The target is a DUF6817 domain-containing protein from Micromonospora.

Target sequence: MGSLTRPSATRSTEAAAARLRRVHDRLAELECGVDAQLAGLAHAVYGTDGFDVTLLDRNDRATLRNLIGDDAEALVYLYGACDRRRTWRELATTGEIVDRFTDQTWHLSPGQMRPFVDLSIVNELDVIEQDPSTVDKYGEYFRSLFAAWAPIASPQVSSEVQRLLG

Starting binder: VRFALSPESLEKFREASAKAKSRVDRIAVFFKFFFRAARERDDDDDDDDDDDDDDDIEELIEFFREKFRELMARR

This is the structural model for those sequences.
């Protein structure tokens, strides 16, 4: 038996587009690399943990690779595949992502770790800016998490964490 | 619940993409299909509004086109 309801229509589309634009603009302002910025523009293509909107089947990676290149596509895939509950707290220690699509574990290269962390932080900081009550509920969790990620993140991204979360 | 482009929509994307003159134009076509599909999924109470309501999608596509053009040139 299928679902009886669907998400609200036009606001869902506008919210998704606005979020992609804000995340990209912030990554650019913070001088993150080209692949991180490309991934920011496309980060929802395979969906993300906790969101129900995808553009491509996770098994069709060739389409996005042909559009934005392998390195940027890998960031988009890793961000969408990331099982946050099983990954985020251990990431700074393990350098590994649990893939929620396949249940495999991927080890990120040093070149992948920084842009992945930068994208993840900037995306969450956008959530905090759009809904400051998030700090009341999750502020301690994010402060601890992003402190553990600080040696990996770009310096300007880490400074932005301190500005918004103190 | 996960959503992906239907096989029919993906085929239409591939046909339009083959006609595009550049990779940036193919990316623009890609996001056009993304936002159109998301709108159709979200909009169940259709009032038969004209296709001219796609102007907001076209503005969004132009933003993505410009940003991808800038970033791809920096490679």
């Amino acid at each position: 038996m299928g679902s009886l309801t669907r998400p609200s229509a036009t606001r869902s589309t506008e919210a998704a587009a606005a979020r992609l634009r804000r995340v990209h603009d912030r990554l650019a302002e913070l001088e993150c690399g080209v692949d991180a910025q490309l991934a920011g523009l496309a980060h929802a293509v395979y969906g993300t943990d906790g969101f129900d909107v995808t553009l491509l089947d996770r098994n069709d990676r060739a389409t996005l690779r042909n559009l934005i290149g392998d390195d940027a596509e890998a960031l988009v895939y890793l961000y969408g595949a990331c099982d946050r509950r099983r990954t985020w707290r251990e990431l700074a220690t393990t350098g590994e992502i649990v893939d929620r699509f396949t249940d495999q574990t991927w080890h990120l290269s040093p070149g992948q770790m920084r842009p992945f962390v930068d994208l993840s932080i900037v995306n969450e900081l956008d959530v905090i800016e759009q809904d400051p009550s998030t700090v009341d509920k999750y502020g301690e969790y994010f402060r601890s998490l992003f402190a553990a990620w600080a040696p990996i993140a770009s310096p300007q991204v880490s400074s932005e964490v301190q500005r918004l979360l103190g | 619940v996960r959503f992906a482009l239907s096989p029919e929509s993906l085929e239409k994307f591939r046909e339009a993409s083959a006609k595009a003159k550049s990779r940036v134009d193919r990316i623009a076509v890609f996001f056009k299909f993304f936002f159109r599909a998301a709108r159709e999924r979200d909009d169940d109470d259709d009032d038969d509004d004209d296709d001219d309501d796609d102007d907001d999608i076209e503005e969004l596509i132009e933003f993505f086109r410009e940003k991808f053009r800038e970033l791809m040139a920096r490679r």

All structures and binding effects described here are computed, not measured.

## Round 1

The binder, serving as the first template, receives Phe3→Ser/Phe68→Met. Phe3 forms backbone hydrogen bonds with target Thr54, and Phe68 rests against target Leu38, Leu41 and Ile68. The change impairs predicted binding and is dropped. No reliable pose emerges, so either lost ring could be responsible.

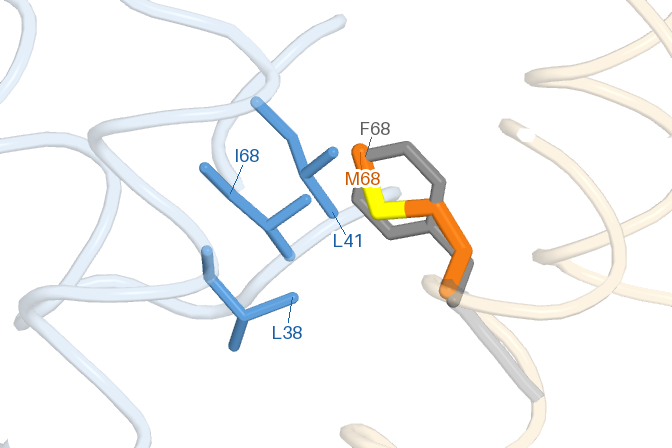
Phe68→Met near target Leu38, Leu41 and Ile68, with the old side chain gray, the new one orange and target residues blue. Here and below, any dashes link polar atoms that lie close in one sampled model; the text goes by what most predictions agree on, which may be fewer bonds.

## Round 2

The binder is altered by Ala38→Val/Arg75→Lys. Ala38 grazes target Thr13, while Arg75 forms a salt bridge with target Asp35 and hydrogen-bonds to the backbone of target Ile68. The modelled grip tightens, and this variant becomes the template. Val38 meets target Ser12, and Lys75 keeps both polar links while lying against target Val34 and Leu38. Added packing at either site may explain the gain.

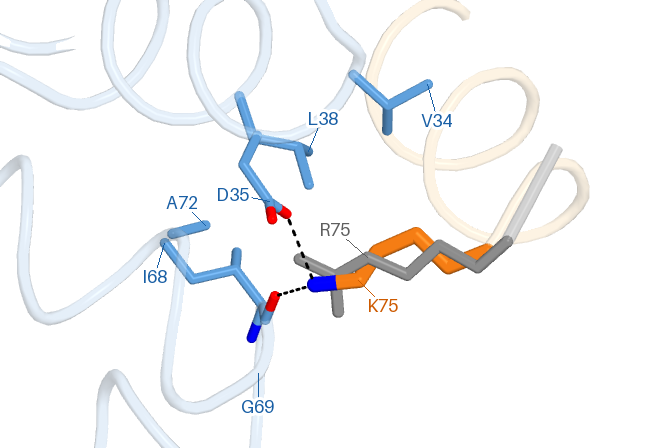
Arg75→Lys with target Val34, Asp35, Leu38 and Ile68.

## Round 3

Lys67→Ile/Leu71→Tyr replaces a lysine touching target His24 and Leu41 and a leucine touching target Val34, Gln37 and Leu38. The pair greatly weakens predicted binding and is discarded. Ile67 keeps the same partners, but Tyr71 loses Gln37, and binder Arg74 and Lys75 leave Val34. Lys75 also gives up its salt bridge, suggesting that the bulky ring dislodges the binder's C-terminal end.

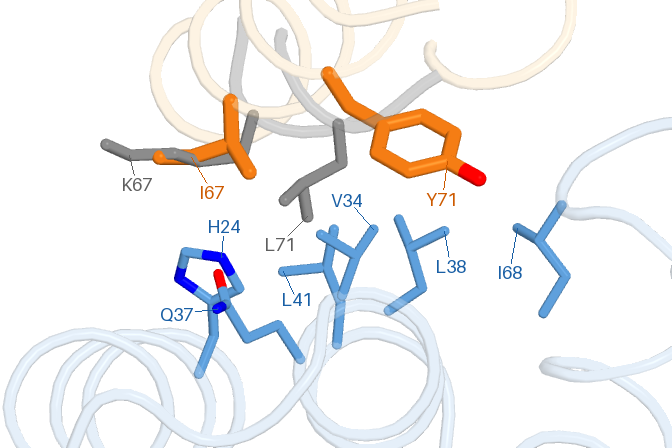
Lys67→Ile/Leu71→Tyr with target His24, Val34, Gln37, Leu38 and Leu41.

## Round 4

The mutations are Phe3→Leu/Leu71→His. In the template, Phe3 pairs its backbone with target Asp52 and Thr54 and touches target Val53, while Leu71 sits against target Val34, Gln37 and Leu38. The change impairs computed binding and is not kept. His71 retains those neighbors and adds a hydrogen bond to target His24, but Leu3 only brushes Thr54. The lost backbone pairing may outweigh the new bond, or histidine may suit this largely nonpolar patch poorly.

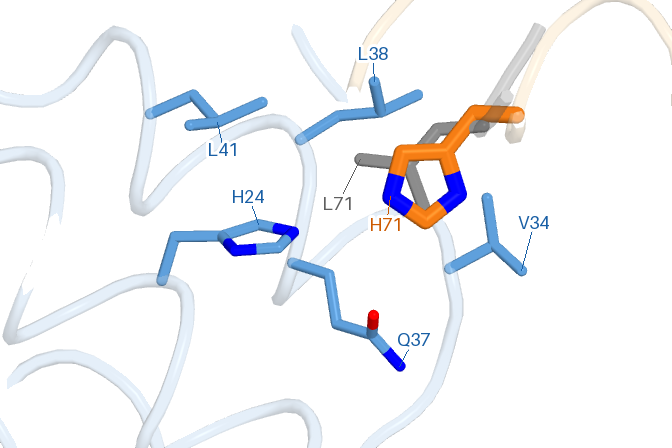
Leu71→His with target His24, Val34, Gln37 and Leu38.

## Round 5

Arg41→Val/Phe63→His alters the binder where Arg41 contacts target Val53 and Phe63 lies against target Arg21 and His24. The predicted grip loosens sharply, and the template stands. The variant cannot be placed with confidence. Valine's shorter reach and histidine's smaller, more polar ring are both plausible causes.

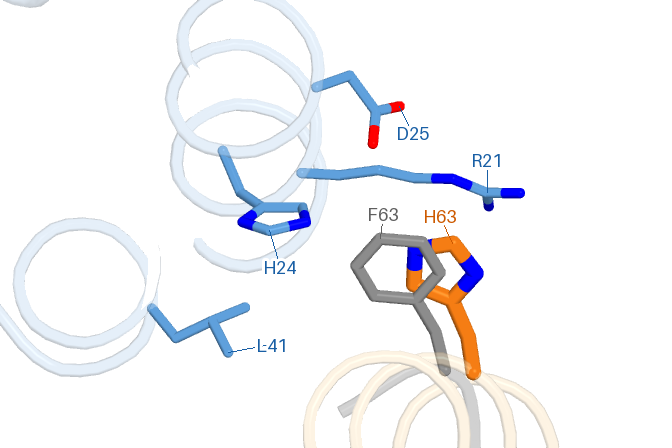
Phe63→His with target Arg21, His24, Asp25 and Leu41.

## Round 6

Phe13→Asp/Asp46→Gln replaces a ring touching target Leu55 and a loop aspartate that skims target Arg6. These mutations weaken modelled binding severely and are rejected. There is again no dependable pose. A carboxylate beside leucine would be costly to bury and could destabilize the binder's first helix, although the two mutations are not tested separately.

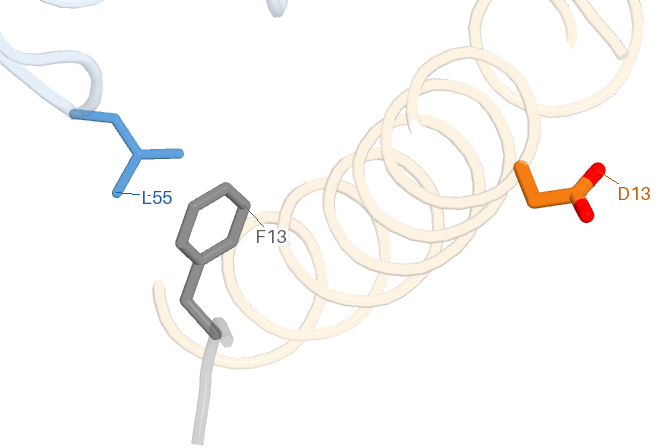
Phe13→Asp beside target Leu55, with the variant laid onto the template's pose.

## Round 7

Ile27→Phe/Phe63→Trp changes binder residues that contact target Leu67 and target Arg21 and His24, respectively. Swapped into the template, the pair boosts predicted binding and is carried forward. Phe27 reaches target Leu41 and Ile68, while Trp63 keeps its partners and adds Leu41. Binder Phe31 also gains target Leu20 and Leu41, though binder Phe68 loses Leu41. The larger rings probably cover this hydrophobic surface more fully.

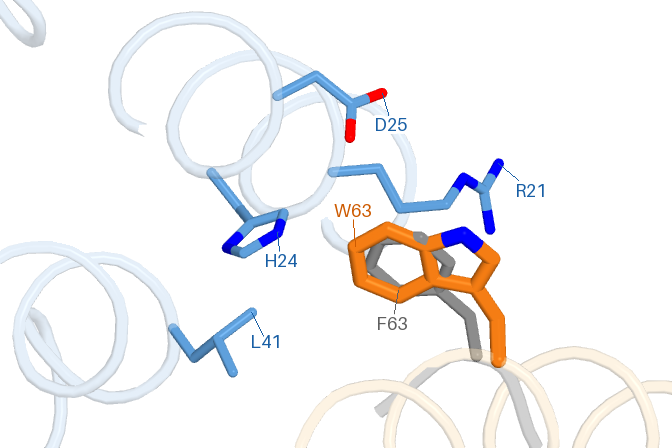
Phe63→Trp with target Arg21, His24, Asp25 and Leu41.

## Round 8

The binder is altered by Phe3→Val/Arg23→Tyr. Phe3 pairs with the backbone of target Asp52 and Thr54 and touches target Val53, and Arg23 leans on target Leu67. The computed grip loosens, so neither mutation is retained. Val3 and Tyr23 make only glancing contacts. As with leucine, the backbone pairing disappears, suggesting that the phenyl ring helps hold this segment in place.

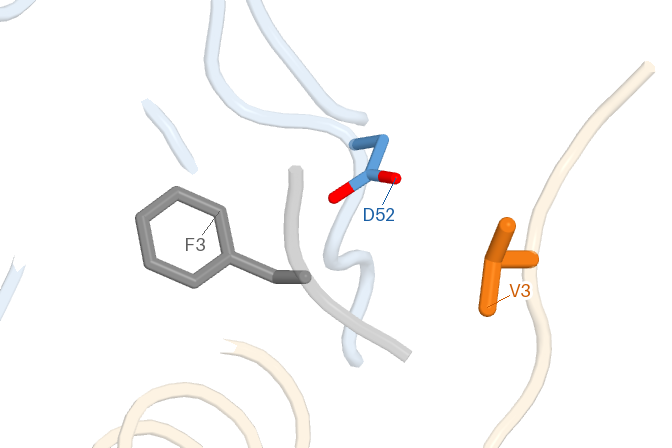
Phe3→Val near target Asp52, with the old binder laid onto the new pose.

## Round 9

Phe34→Ile/Asp47→Glu replaces a ring touching target Leu20 and Ala44 and a loop residue with no persistent partner. Predicted binding stays about as it is, as does the template. Ile34 contacts target Phe51 and Leu55 instead, binder Phe30 loses Leu55, and Glu47 remains unengaged. One set of hydrophobic contacts apparently substitutes for another.

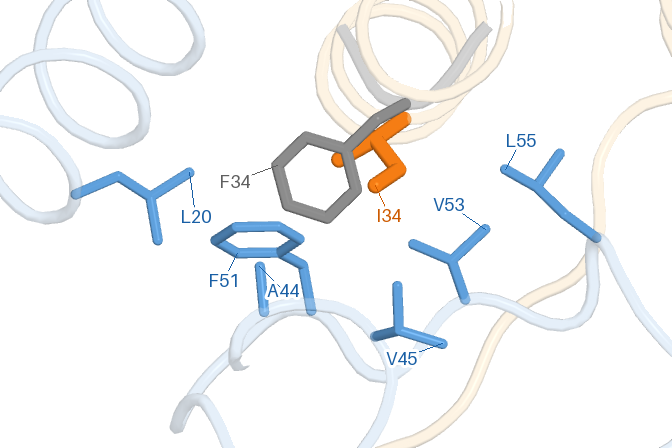
Phe34→Ile with target Leu20, Ala44, Phe51 and Leu55.

## Round 10

In Phe30→Leu/Phe68→Tyr, the first ring touches target Val45, Leu55, Leu56, Leu64 and Leu67, and the second touches target Leu38, Leu67 and Ile68. The change boosts modelled binding and enters the template. Leu30 retains Leu55, Leu56 and Leu67, while Tyr68 leaves Leu38 but hydrogen-bonds to the Leu67 backbone. Binder Phe34 gains target Phe51 and Val53. The new hydrogen bond, the repacking around a smaller side chain, or both may contribute.

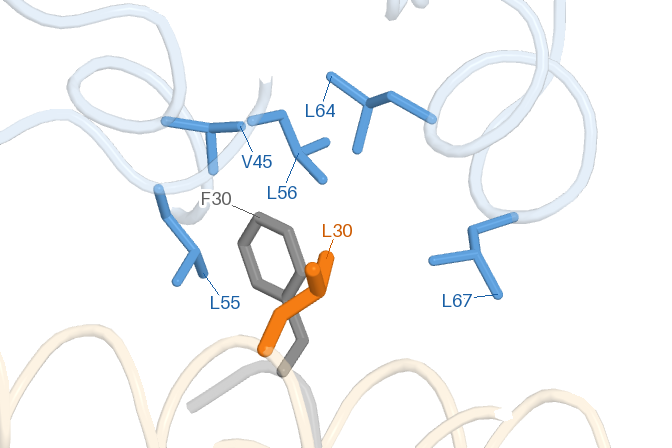
Phe30→Leu with target Val45, Leu55, Leu56, Leu64 and Leu67.

## Round 11

Arg23→Phe/Asp53→Ala alters the binder at an arginine that now only brushes target Asn66 and Leu67 and an aspartate without a stable partner. The predicted grip loosens greatly, and the variant is set aside. Phe23 settles against Leu67, Ala53 stays unengaged, and binder Leu71 loses target His24. These small shifts do not explain so large a decline.

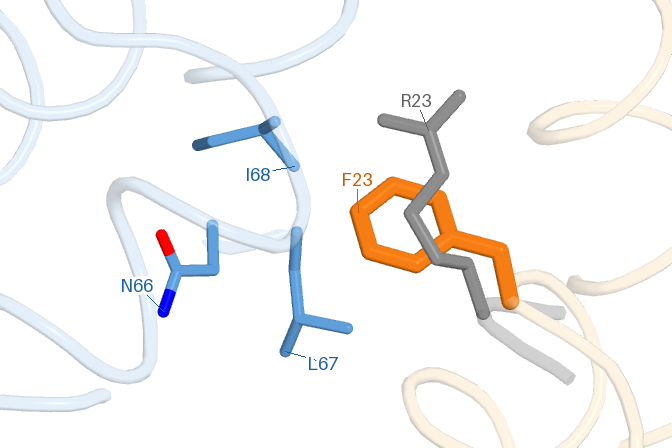
Arg23→Phe with target Asn66, Leu67 and Ile68.

## Round 12

Arg39→Ile/Asp47→His replaces an arginine touching target Ala9 and the unpartnered loop aspartate. The mutations leave computed binding roughly unchanged and are not adopted. Ile39 keeps Ala9 and adds target Thr13, while His47 finds no lasting contact. Extra packing at this edge seems to count for little.

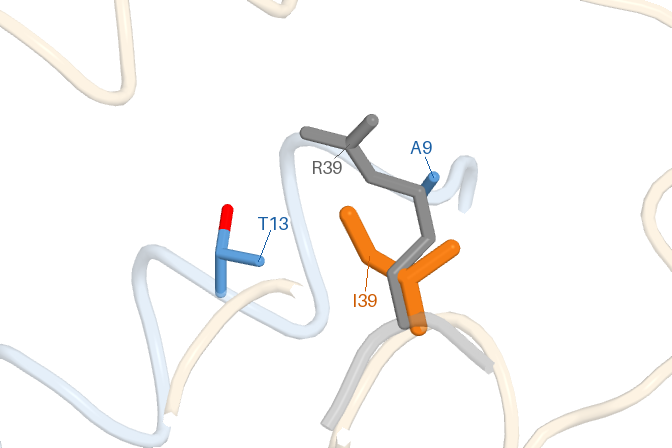
Arg39→Ile with target Ala9 and Thr13.

## Round 13

The mutations are Phe35→Gln/Arg39→Gln. Phe35 covers target Thr13, Ala16, Ala17 and Leu20, and Arg39 touches target Ala9. The change impairs predicted binding, and the template is retained. Both glutamines hydrogen-bond to Thr13, but Gln35 loses Leu20, and binder Val38 and Asp42 lose their links to target Ser12. Since position 39 tolerates isoleucine, removing the ring from a nonpolar patch is the likelier cause.

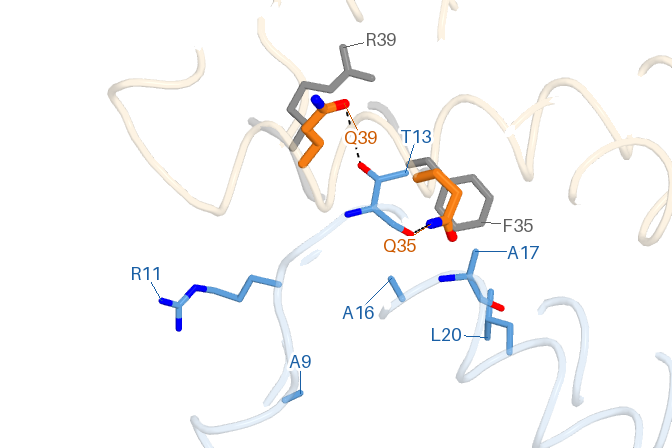
Phe35→Gln/Arg39→Gln with target Ala9, Thr13, Ala16, Ala17 and Leu20.

## Round 14

The binder is altered by Arg2→His/Asp42→Leu. Arg2 touches target Phe101 near the like charges of target Arg58 and Arg100, and Asp42 hydrogen-bonds to target Ser12. The modelled grip stays much the same, and the template is unchanged. His2 moves to target Asp52 and Thr54, and Leu42 meets Ser12 and target Phe51. Any relief of repulsion may be offset by binder Phe34 losing Phe51 and target Val53.

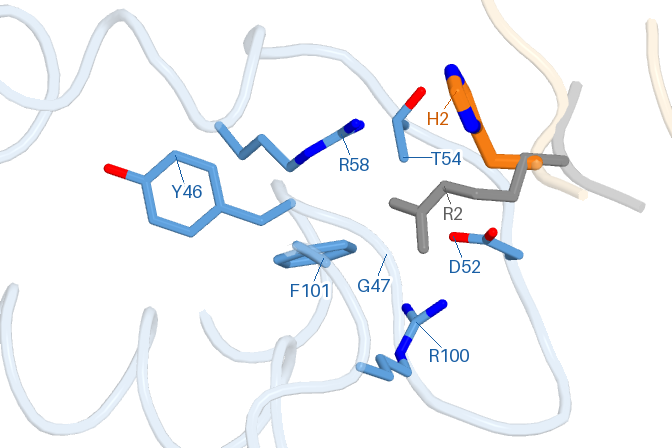
Arg2→His with target Asp52, Thr54, Arg58, Arg100 and Phe101.

## Round 15

Asp53→Glu/Lys75→Arg lengthens an unpartnered acidic residue and restores the binder's original C-terminus. Lys75 touches target Val34 and bonds to target Asp35 and the Ile68 backbone. The pair leaves predicted binding essentially as is and is not kept. Glu53 remains free, and Arg75 preserves both polar links but loses Val34. Either base appears adequate, hinting that Val38 supplies the gain in round 2.

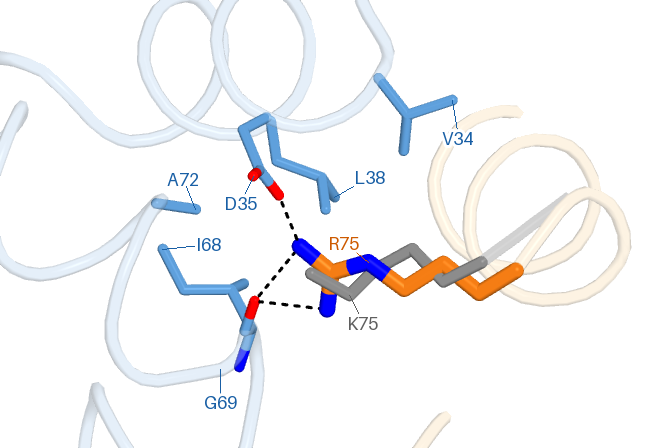
Lys75→Arg with target Val34, Asp35, Leu38 and Ile68.

## Round 16

Leu10→Arg/Ala37→Leu replaces a leucine without a steady target partner and an alanine that grazes target Val53. The change boosts computed binding and yields a new template. Leu37 now rests on Val53, while Arg10 stays unengaged. Nearby packing shifts, with binder Phe34 losing target Leu20 and Phe51. Better coverage of Val53 is the simplest explanation, though Arg10 could act indirectly.

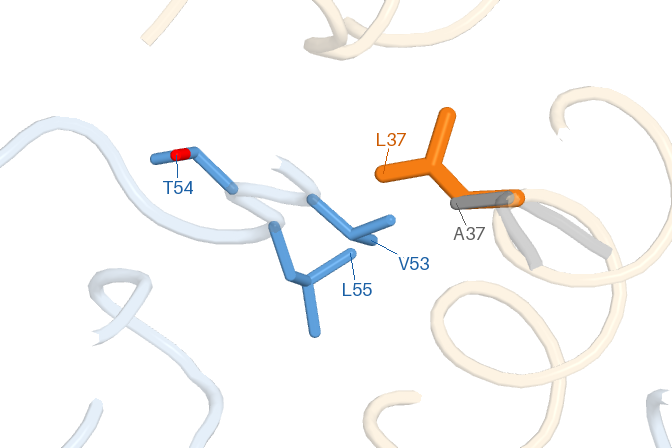
Ala37→Leu with target Val53, Thr54 and Leu55.

## What the target favors

The best design comes from round 16, retains the mutations of rounds 2, 7 and 10, and is predicted to bind far better than the starting binder.

Final binder: VRFALSPESREKFREASAKAKSRVDRFAVLFKFFFRLVRERDDDDDDDDDDDDDDDIEELIEWFREKYRELMARK

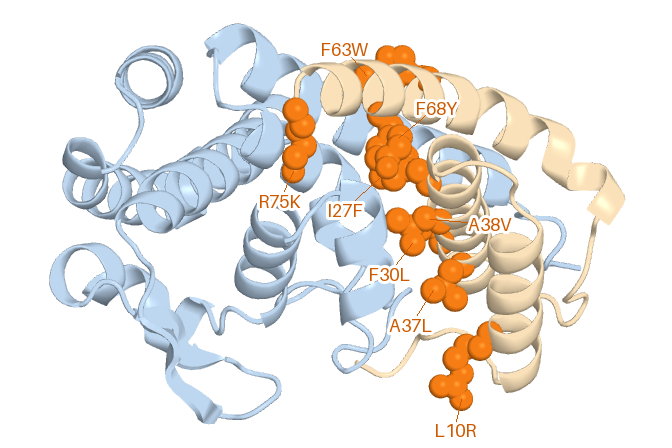
The final complex, with the target pale blue, the binder pale orange and side chains that differ from the start as orange spheres.

The predictions favor broad hydrophobic coverage. Binder Phe27, Phe31, Trp63 and Phe64 surround target Leu41, and Phe35 covers the target helix from Thr13 to Leu20. Binder Phe13, Leu30, Phe34 and Leu37 line the target loop from Val53 to Leu56, where aliphatic side chains serve at positions 30, 34 and 37. Binder Val38 adds packing near target Ser12, and Leu71 fits against target Val34 and Leu38.

The favored polar anchors are backbone pairing from binder Phe3 to target Asp52 and Thr54, a hydrogen bond from binder Tyr68 to the target Leu67 backbone, and lysine or arginine at binder position 75 facing target Asp35. Binder positions 2, 39, 42 and 47 appear more tolerant.

Because the mutations come in pairs, individual effects remain inferences. The predictions nonetheless argue against smaller residues at binder position 3, polar replacements for the rings at 13, 35 and 63, and aromatic residues at 23 or 71. They give no support to trading hydrophobic packing for a new hydrogen bond.